Our target is a bacterial transcriptional regulator of the XRE family.

Target sequence: MSEAPSPVKAARGRAGLRQADLAAAVGVSRQTVVSMERGDYAPSVHLAIRIARALDSSVEELFPLPEEQ

Starting binder: SLSPAEKERLDEAIDFAIGRAFKEGKLKDGEPVTIEVRPSPGAPPVPQEVRLSKKEIKAFYRLFLKNYPDEVDEKLVKAFLKFLSQ

Co-folded model of the target and the binder:
């Protein structure tokens, strides 16, 4: 079984956006979007809200809090 | 035009300004709040309007604590508990 895609990647795919398109929409580099989708980058809180708005999603869906300690 | 690093610093400064507004009880569902943010070091603060929904204010608080755990104080916690009780 493959790992589930990151919530950001899944939502970006539903929106029909390339990584570069999302990056431009929220004012970050394409590499920042790549790192974010890989789980290697945590956005600022305000940036997280801007990403959710750009993808017509919610912060809770895109950046869920860890369920475990 | 700002570099990627400058944009990230600006976003962090915005987070802290929103956090201060939240501690002061100024964030309300769908209502604009004016914050002051320096666009670069040494530049004068520029007013910026921020408008967050109730859902976004809750999300802001949760991620703010995750991203900046050392910024948690009694005022922040009391502001959130008051916000939830509404």
């Amino acid at each position: 079984m493959s790992e589930a895609p990151s919530p950001v990647k899944a939502a970006r795919g539903r929106a029909g956006l390339r990584q570069a398109d999302l990056a431009a929409a929220v004012g970050v580099s394409r590499q920042t979007v790549v790192s974010m989708e890989r789980g290697d980058y945590a956005p600022s809180v305000h940036l997280a809200i801007r990403i959710a708005r750009a993808l017509d999603s919610s912060v809770e869906e895109l950046f869920p809090l860890p369920e475990e300690q | 035009s700002l570099s990627p690093a400058e944009k990230e610093r600006l976003d962090e400064a915005i987070d802290f300004a929103i956090g201060r507004a939240f501690k002061e009880g100024k964030l309300k569902d769908g209502e604009p709040v004016t914050i002051e943010v320096r666009p670069s070091p040494g530049a004068p603060p520029v007013p910026q309007e921020v408008r967050l929904s109730k859902k976004e204010i809750k999300a802001f608080y949760r991620l703010f604590l995750k991203n900046y755990p050392d910024e948690v104080d009694e005022k922040l916690v009391k502001a959130f508990l008051k916000f939830l009780s509404q």

Nothing here was measured at the bench: the structures and the effects on binding are all computational predictions.

We begin with Ile14Pro. Ile14 sits in the binder's first helix and rests against the target's His46. The Ile14Pro variant is predicted to bind less strongly, so the starting design remains our template, the best design so far and the one we edit next. Proline still touches His46, but it has no backbone NH to donate, and it likely strains the helix.

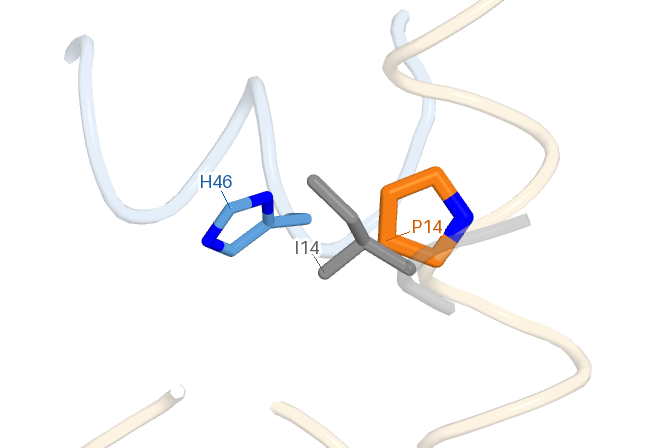
Ile14Pro beside the target's His46, with the old side chain in gray, the new one in orange and the target in blue. Only one of the repeated predictions is pictured each time, with dashes for its possible hydrogen bonds; some don't hold up in repeat predictions, and the text doesn't count them.

Next is Glu56Asp, in the binder's second helix. Glu56 lies against the target's Ile49 and forms a salt bridge with its Arg53. Our model estimates that Glu56Asp diminishes binding. It cannot place this variant reliably, so we have no contacts to read. Aspartate keeps the charge but is one carbon shorter, and may reach those partners less comfortably.

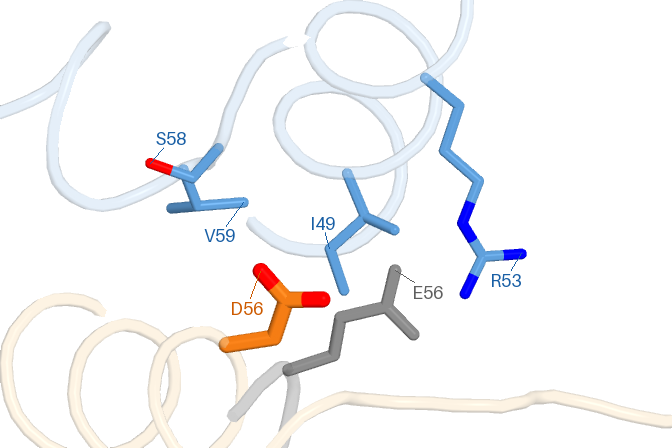
Glu56Asp with the target's Ile49, Arg53, Ser58 and Val59.

Back in the first helix, we try Asp15Met. Asp15 nestles against the target's Ser44 and Val45 and hydrogen-bonds to the backbone of Val45 and His46. With Asp15Met applied, predicted binding is much reduced, and the docking becomes uncertain. Those target residues begin a helix, where exposed NH groups welcome a negative carboxylate. Methionine probably cannot replace that capping interaction.

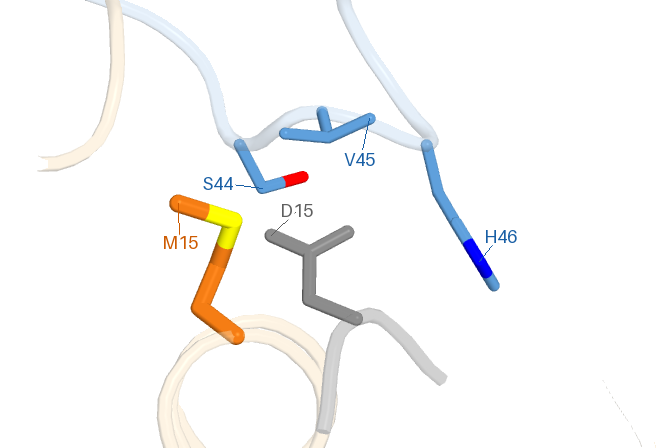
Asp15Met with the target's Ser44, Val45 and His46.

Now consider Leu63Trp. Leu63, in the binder's second helix, meets a hydrophobic patch that includes the target's Val45 and Val59. The Leu63Trp variant is expected to bind less strongly. No trustworthy arrangement of the complex emerges, but a reasonable guess is that the rigid double ring is too bulky for this spot.

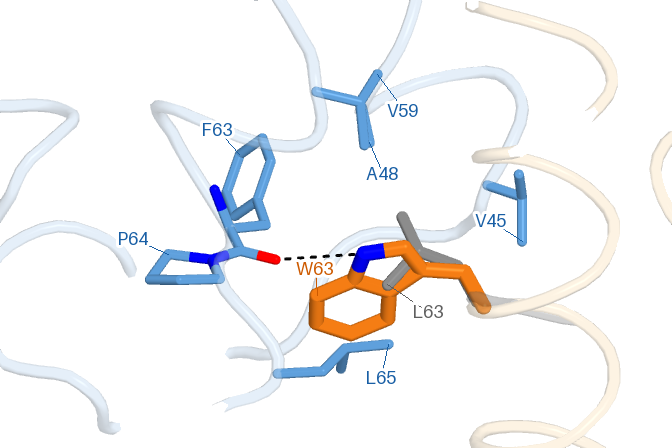
Leu63Trp among the target's Val45, Ala48, Val59, Phe63 and Leu65.

One turn away, we make Phe60Trp. The binder's Phe60 covers both Val45 and Ile49 of the target. Our model estimates that this edit weakens binding. Tryptophan keeps Val45 but loses Ile49. Elsewhere, the binder's Ile18 leaves the target's His46, and its Asp11 gains a hydrogen bond to that histidine. The larger ring seems to shift the fit, at a cost the new bond does not repay.

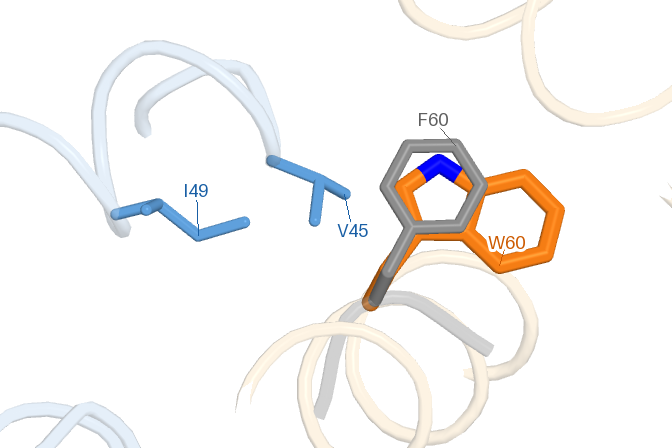
Phe60Trp with the target's Val45 and Ile49.

Asp11Ile takes us to the first helix, where Asp11 only grazes the target's Ser44, Leu47 and Arg50. With Asp11Ile applied, computed binding is reduced, and the model is unsure where the binder sits. A branched, nonpolar side chain may be a poor match for this partly polar edge.

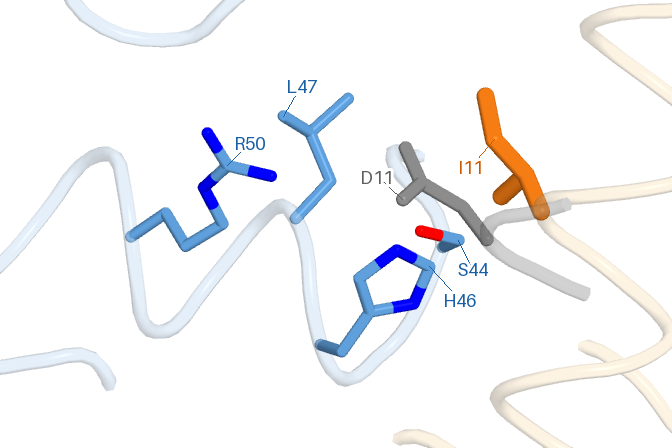
Asp11Ile near the target's Ser44, His46, Leu47 and Arg50.

Nearby we try Glu8Leu. The binder's Glu8 leans on Tyr41, in a loop of the target. The Glu8Leu variant is predicted to bind about as strongly, and we keep the template as it is. Leucine only brushes the tyrosine, which suggests that this contact contributes little in the starting design.

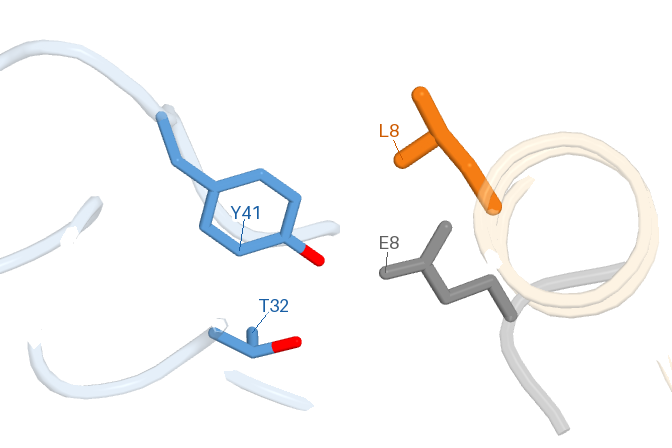
Glu8Leu with the target's Thr32 and Tyr41.

We return to the second helix with Leu63Met, replacing the leucine that touches the target's Val45 and Val59. Our model estimates that Leu63Met boosts binding, and this variant becomes the template. Methionine keeps Val45 and trades Val59 for the target's Ala48 and Phe63. Its long, flexible, unbranched chain can plausibly reach into a recess that suits neither leucine's fork nor tryptophan's ring as well.

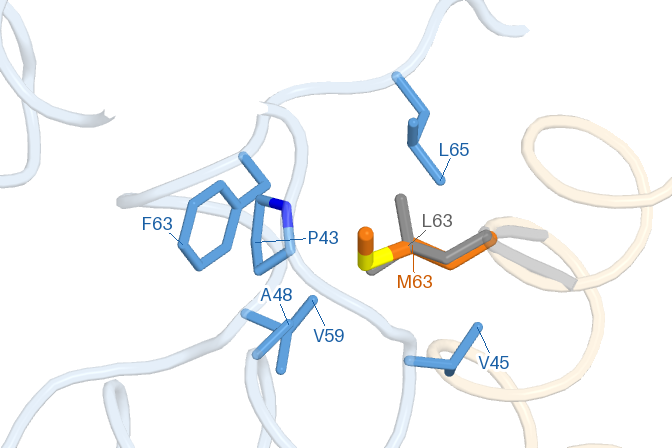
Leu63Met among the target's Pro43, Val45, Ala48, Val59, Phe63 and Leu65.

Farther along that helix comes Lys66Tyr. In the current template, Lys66 makes only glancing contact with the target's Leu65. With Lys66Tyr applied, predicted binding is enhanced, so we carry it forward alongside Leu63Met. Tyrosine lies against both Leu65 and Pro66 of the target. Aromatic rings pair well with leucine and proline, and this one likely buries surface that the lysine left exposed.

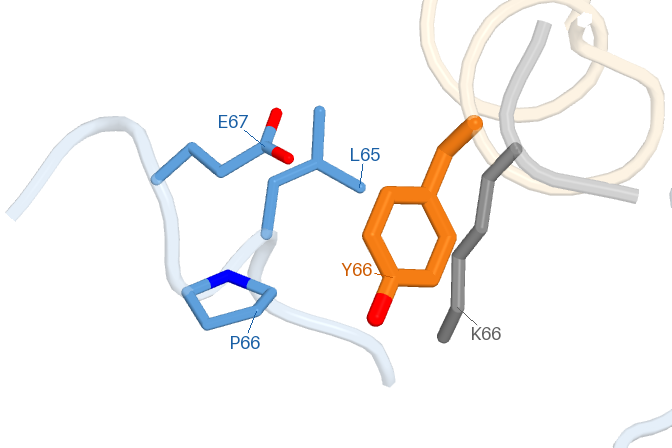
Lys66Tyr with the target's Leu65, Pro66 and Glu67.

Our next edit is Asp11Val. In this template, the binder's Asp11 rests against the target's Ser44. The Asp11Val variant is expected to bind far less strongly, and its placement is unreliable. Like isoleucine, valine is nonpolar and branches right beside the backbone, so it may suit neither the neighboring serine nor the binder's own helix.

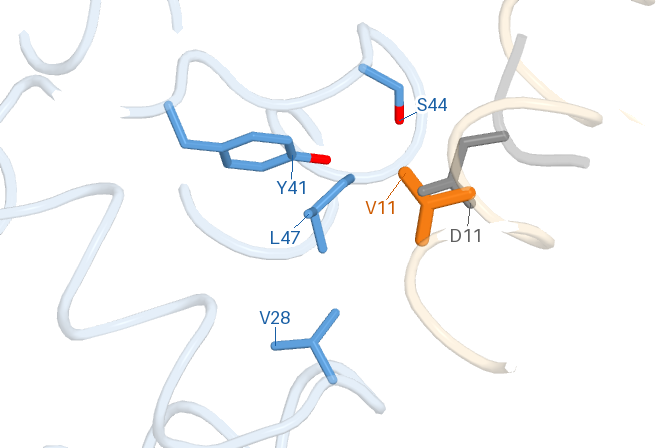
Asp11Val near the target's Val28, Tyr41, Ser44 and Leu47.

At the same position we try Asp11Asn, again replacing the aspartate next to the target's Ser44. Our model estimates that Asp11Asn strengthens binding, and it joins the template. Asparagine itself only skims the target's Tyr41, Ser44 and Leu47. However, the binder's Glu8 now lies against Tyr41 and hydrogen-bonds to it, while its Arg62 slips off the target's Leu65. Removing a negative charge while staying small and polar may let nearby Glu8 settle into place.

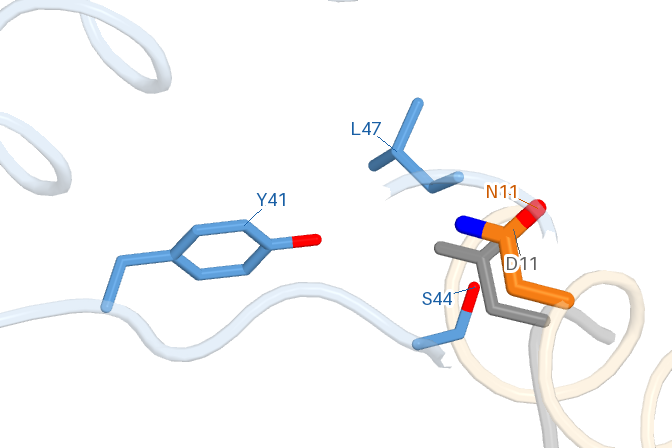
Asp11Asn with the target's Tyr41, Ser44 and Leu47.

One residue along is Glu12Val. The binder's Glu12 has no lasting contact with the target. With Glu12Val applied, modelled binding stays about the same, and we do not adopt the edit. Valine finds no partner either. The binder's Arg62 regains the target's Leu65 and its Glu8 rests less closely on Tyr41, with little apparent net effect.

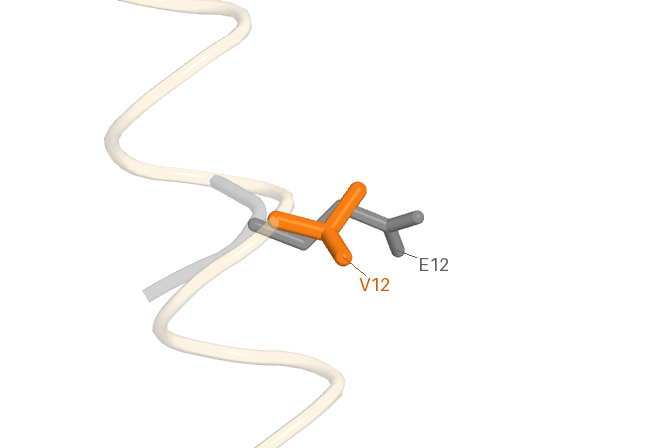
Glu12Val, with no target residue close enough to be drawn.

We now revisit Glu56Asp on the updated template, where Glu56 still touches the target's Ile49 and pairs with Arg53. The Glu56Asp variant is predicted to bind far less strongly. Yet aspartate keeps both interactions, and the binder's Arg62 and Met63 even add contacts with the target's Leu65 and Phe63, respectively. The contacts don't explain the loss. The shorter side chain may strain the salt bridge, and aspartate is generally less at home in a helix.

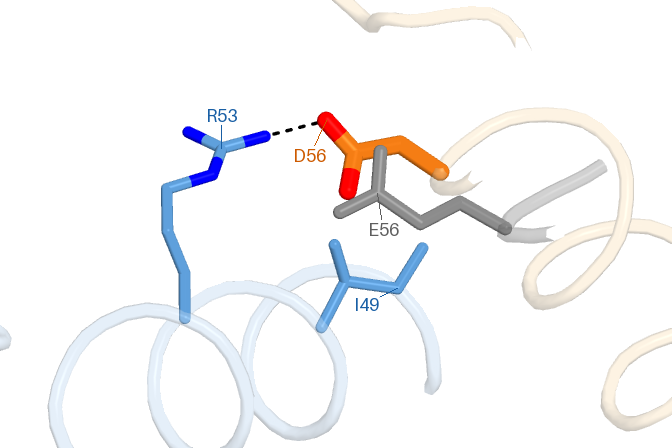
Glu56Asp with the target's Ile49 and Arg53.

Next comes Arg62Trp, in the binder's second helix, where Arg62 just grazes the target's Leu65. Our model estimates that Arg62Trp sharply diminishes binding. Tryptophan does settle against Leu65, and the binder's Met63 picks up the target's Val59 and Phe63, so added contact is no guarantee of a better design. One possibility is that arginine's positive charge was useful near the target's Glu60, although no salt bridge is modelled there.

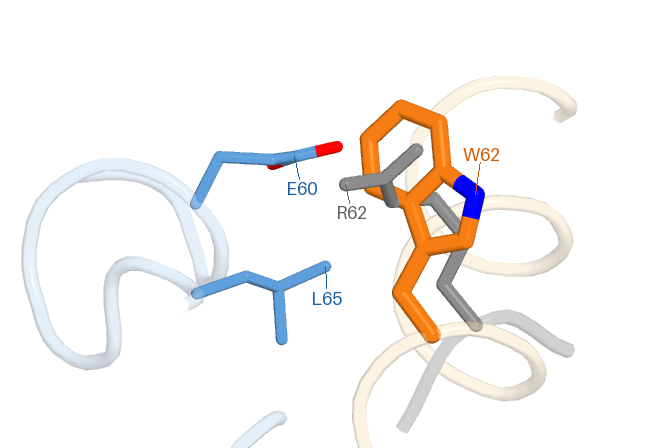
Arg62Trp with the target's Glu60 and Leu65.

In the first helix we try Ile14Ala, replacing the isoleucine that lies against the target's His46. With Ile14Ala applied, computed binding is greatly reduced. Alanine hardly reaches the histidine, and the binder's Glu8 loses both its hydrogen bond and its close contact with the target's Tyr41. Alanine is comfortable in helices, so here the likely problem is the missing hydrophobic bulk.

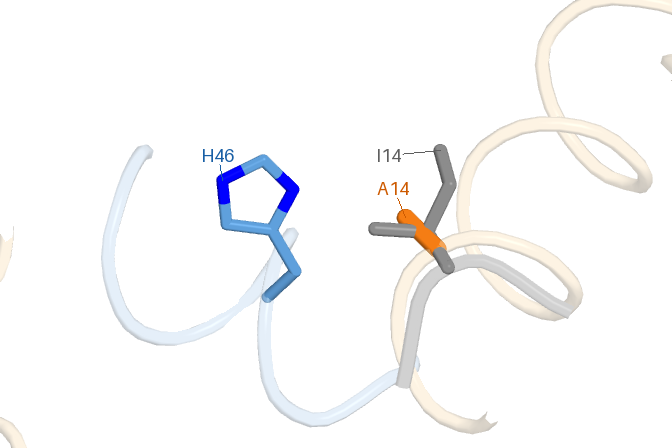
Ile14Ala beside the target's His46.

Next door is Asp15Phe. The binder's Asp15 still sits against the target's Ser44 and Val45, bonded to the backbone of Val45 and His46. The Asp15Phe variant is expected to bind far less strongly, and the model cannot settle on a dependable complex. As with methionine, a larger nonpolar group would leave those backbone NH groups without their partner, and it may crowd the site too.

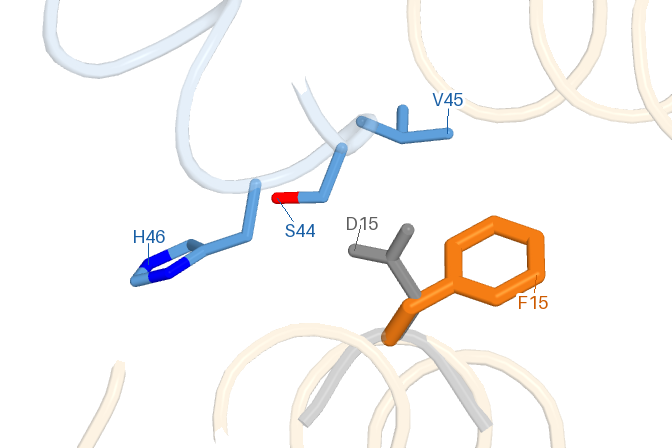
Asp15Phe laid onto the template's pose, with the target's Ser44, Val45 and His46.

We also repeat Glu8Leu. In the present template, the binder's Glu8 both touches the target's Tyr41 and hydrogen-bonds to it. Our model estimates that Glu8Leu now diminishes binding. Leucine holds no steady contact with the target, though the binder's Arg62 returns to the target's Leu65. The same edit looked neutral earlier, probably because there was then no hydrogen bond to lose. An edit's value depends on the design around it.

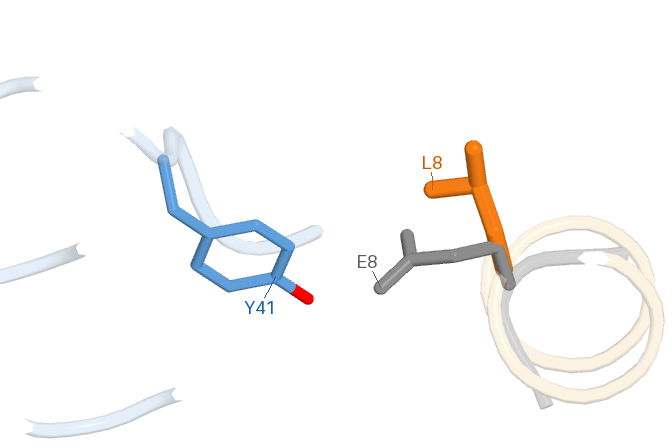
Glu8Leu beside the target's Tyr41.

Then there is Met63Val. The binder's Met63 currently contacts the target's Val45 and Ala48. With Met63Val applied, predicted binding is much reduced. Valine keeps only Val45, and the binder's Glu8 loses its hold on the target's Tyr41, hydrogen bond included. Valine seems too short to fill the recess, which may loosen the interface more widely.

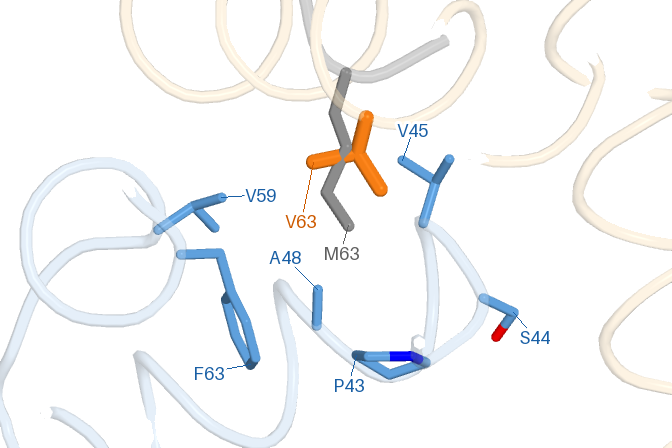
Met63Val among the target's Pro43, Ser44, Val45, Ala48, Val59 and Phe63.

The best design overall is therefore Asp11Asn/Leu63Met/Lys66Tyr. It is predicted to bind far better than the starting design, and its interface is modelled with confidence.

Final binder: SLSPAEKERLNEAIDFAIGRAFKEGKLKDGEPVTIEVRPSPGAPPVPQEVRLSKKEIKAFYRMFLYNYPDEVDEKLVKAFLKFLSQ

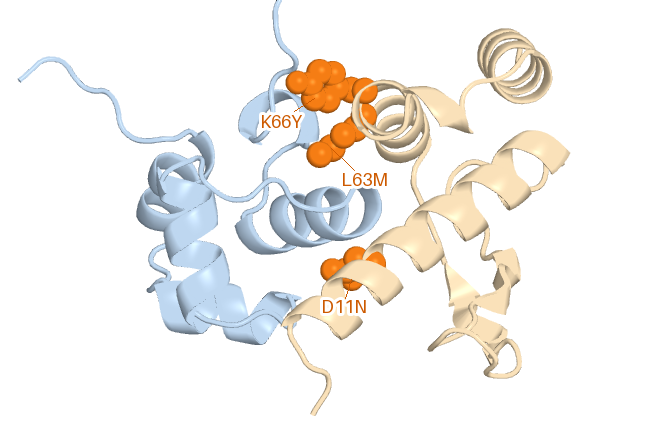
The final complex, with the target in pale blue, the binder in pale orange and the side chains that differ from the start as orange spheres.

So what does this target want? The predictions favor a binder that covers the hydrophobic surface around the target's Val45, Ala48 and Ile49 with well-fitted side chains: phenylalanine at binder position 60 and flexible methionine at 63. They favor tyrosine at 66 against the target's Leu65 and Pro66, and isoleucine at 14 against its His46. The binder's Ile18, Leu52, Ala59 and Asn67 add contacts, as does a backbone hydrogen bond from its Arg51 to the target's Arg53, but these positions were not varied.

Among the polar residues, the predictions favor aspartate at binder position 15 to cap the target's helix at Val45 and His46, and glutamate at 56 to meet its Arg53. Small, neutral asparagine is preferred at 11, together with glutamate at 8 bonded to the target's Tyr41.

They argue against nonpolar replacements at 11 and 15, or at 8 once its hydrogen bond has formed. They also discourage proline at 14, shorter side chains at 14, 56 and 63, and tryptophan at 60, 62 and 63. In these models, keeping the polar anchors and matching each side chain's shape to its site matters more than adding hydrophobic bulk.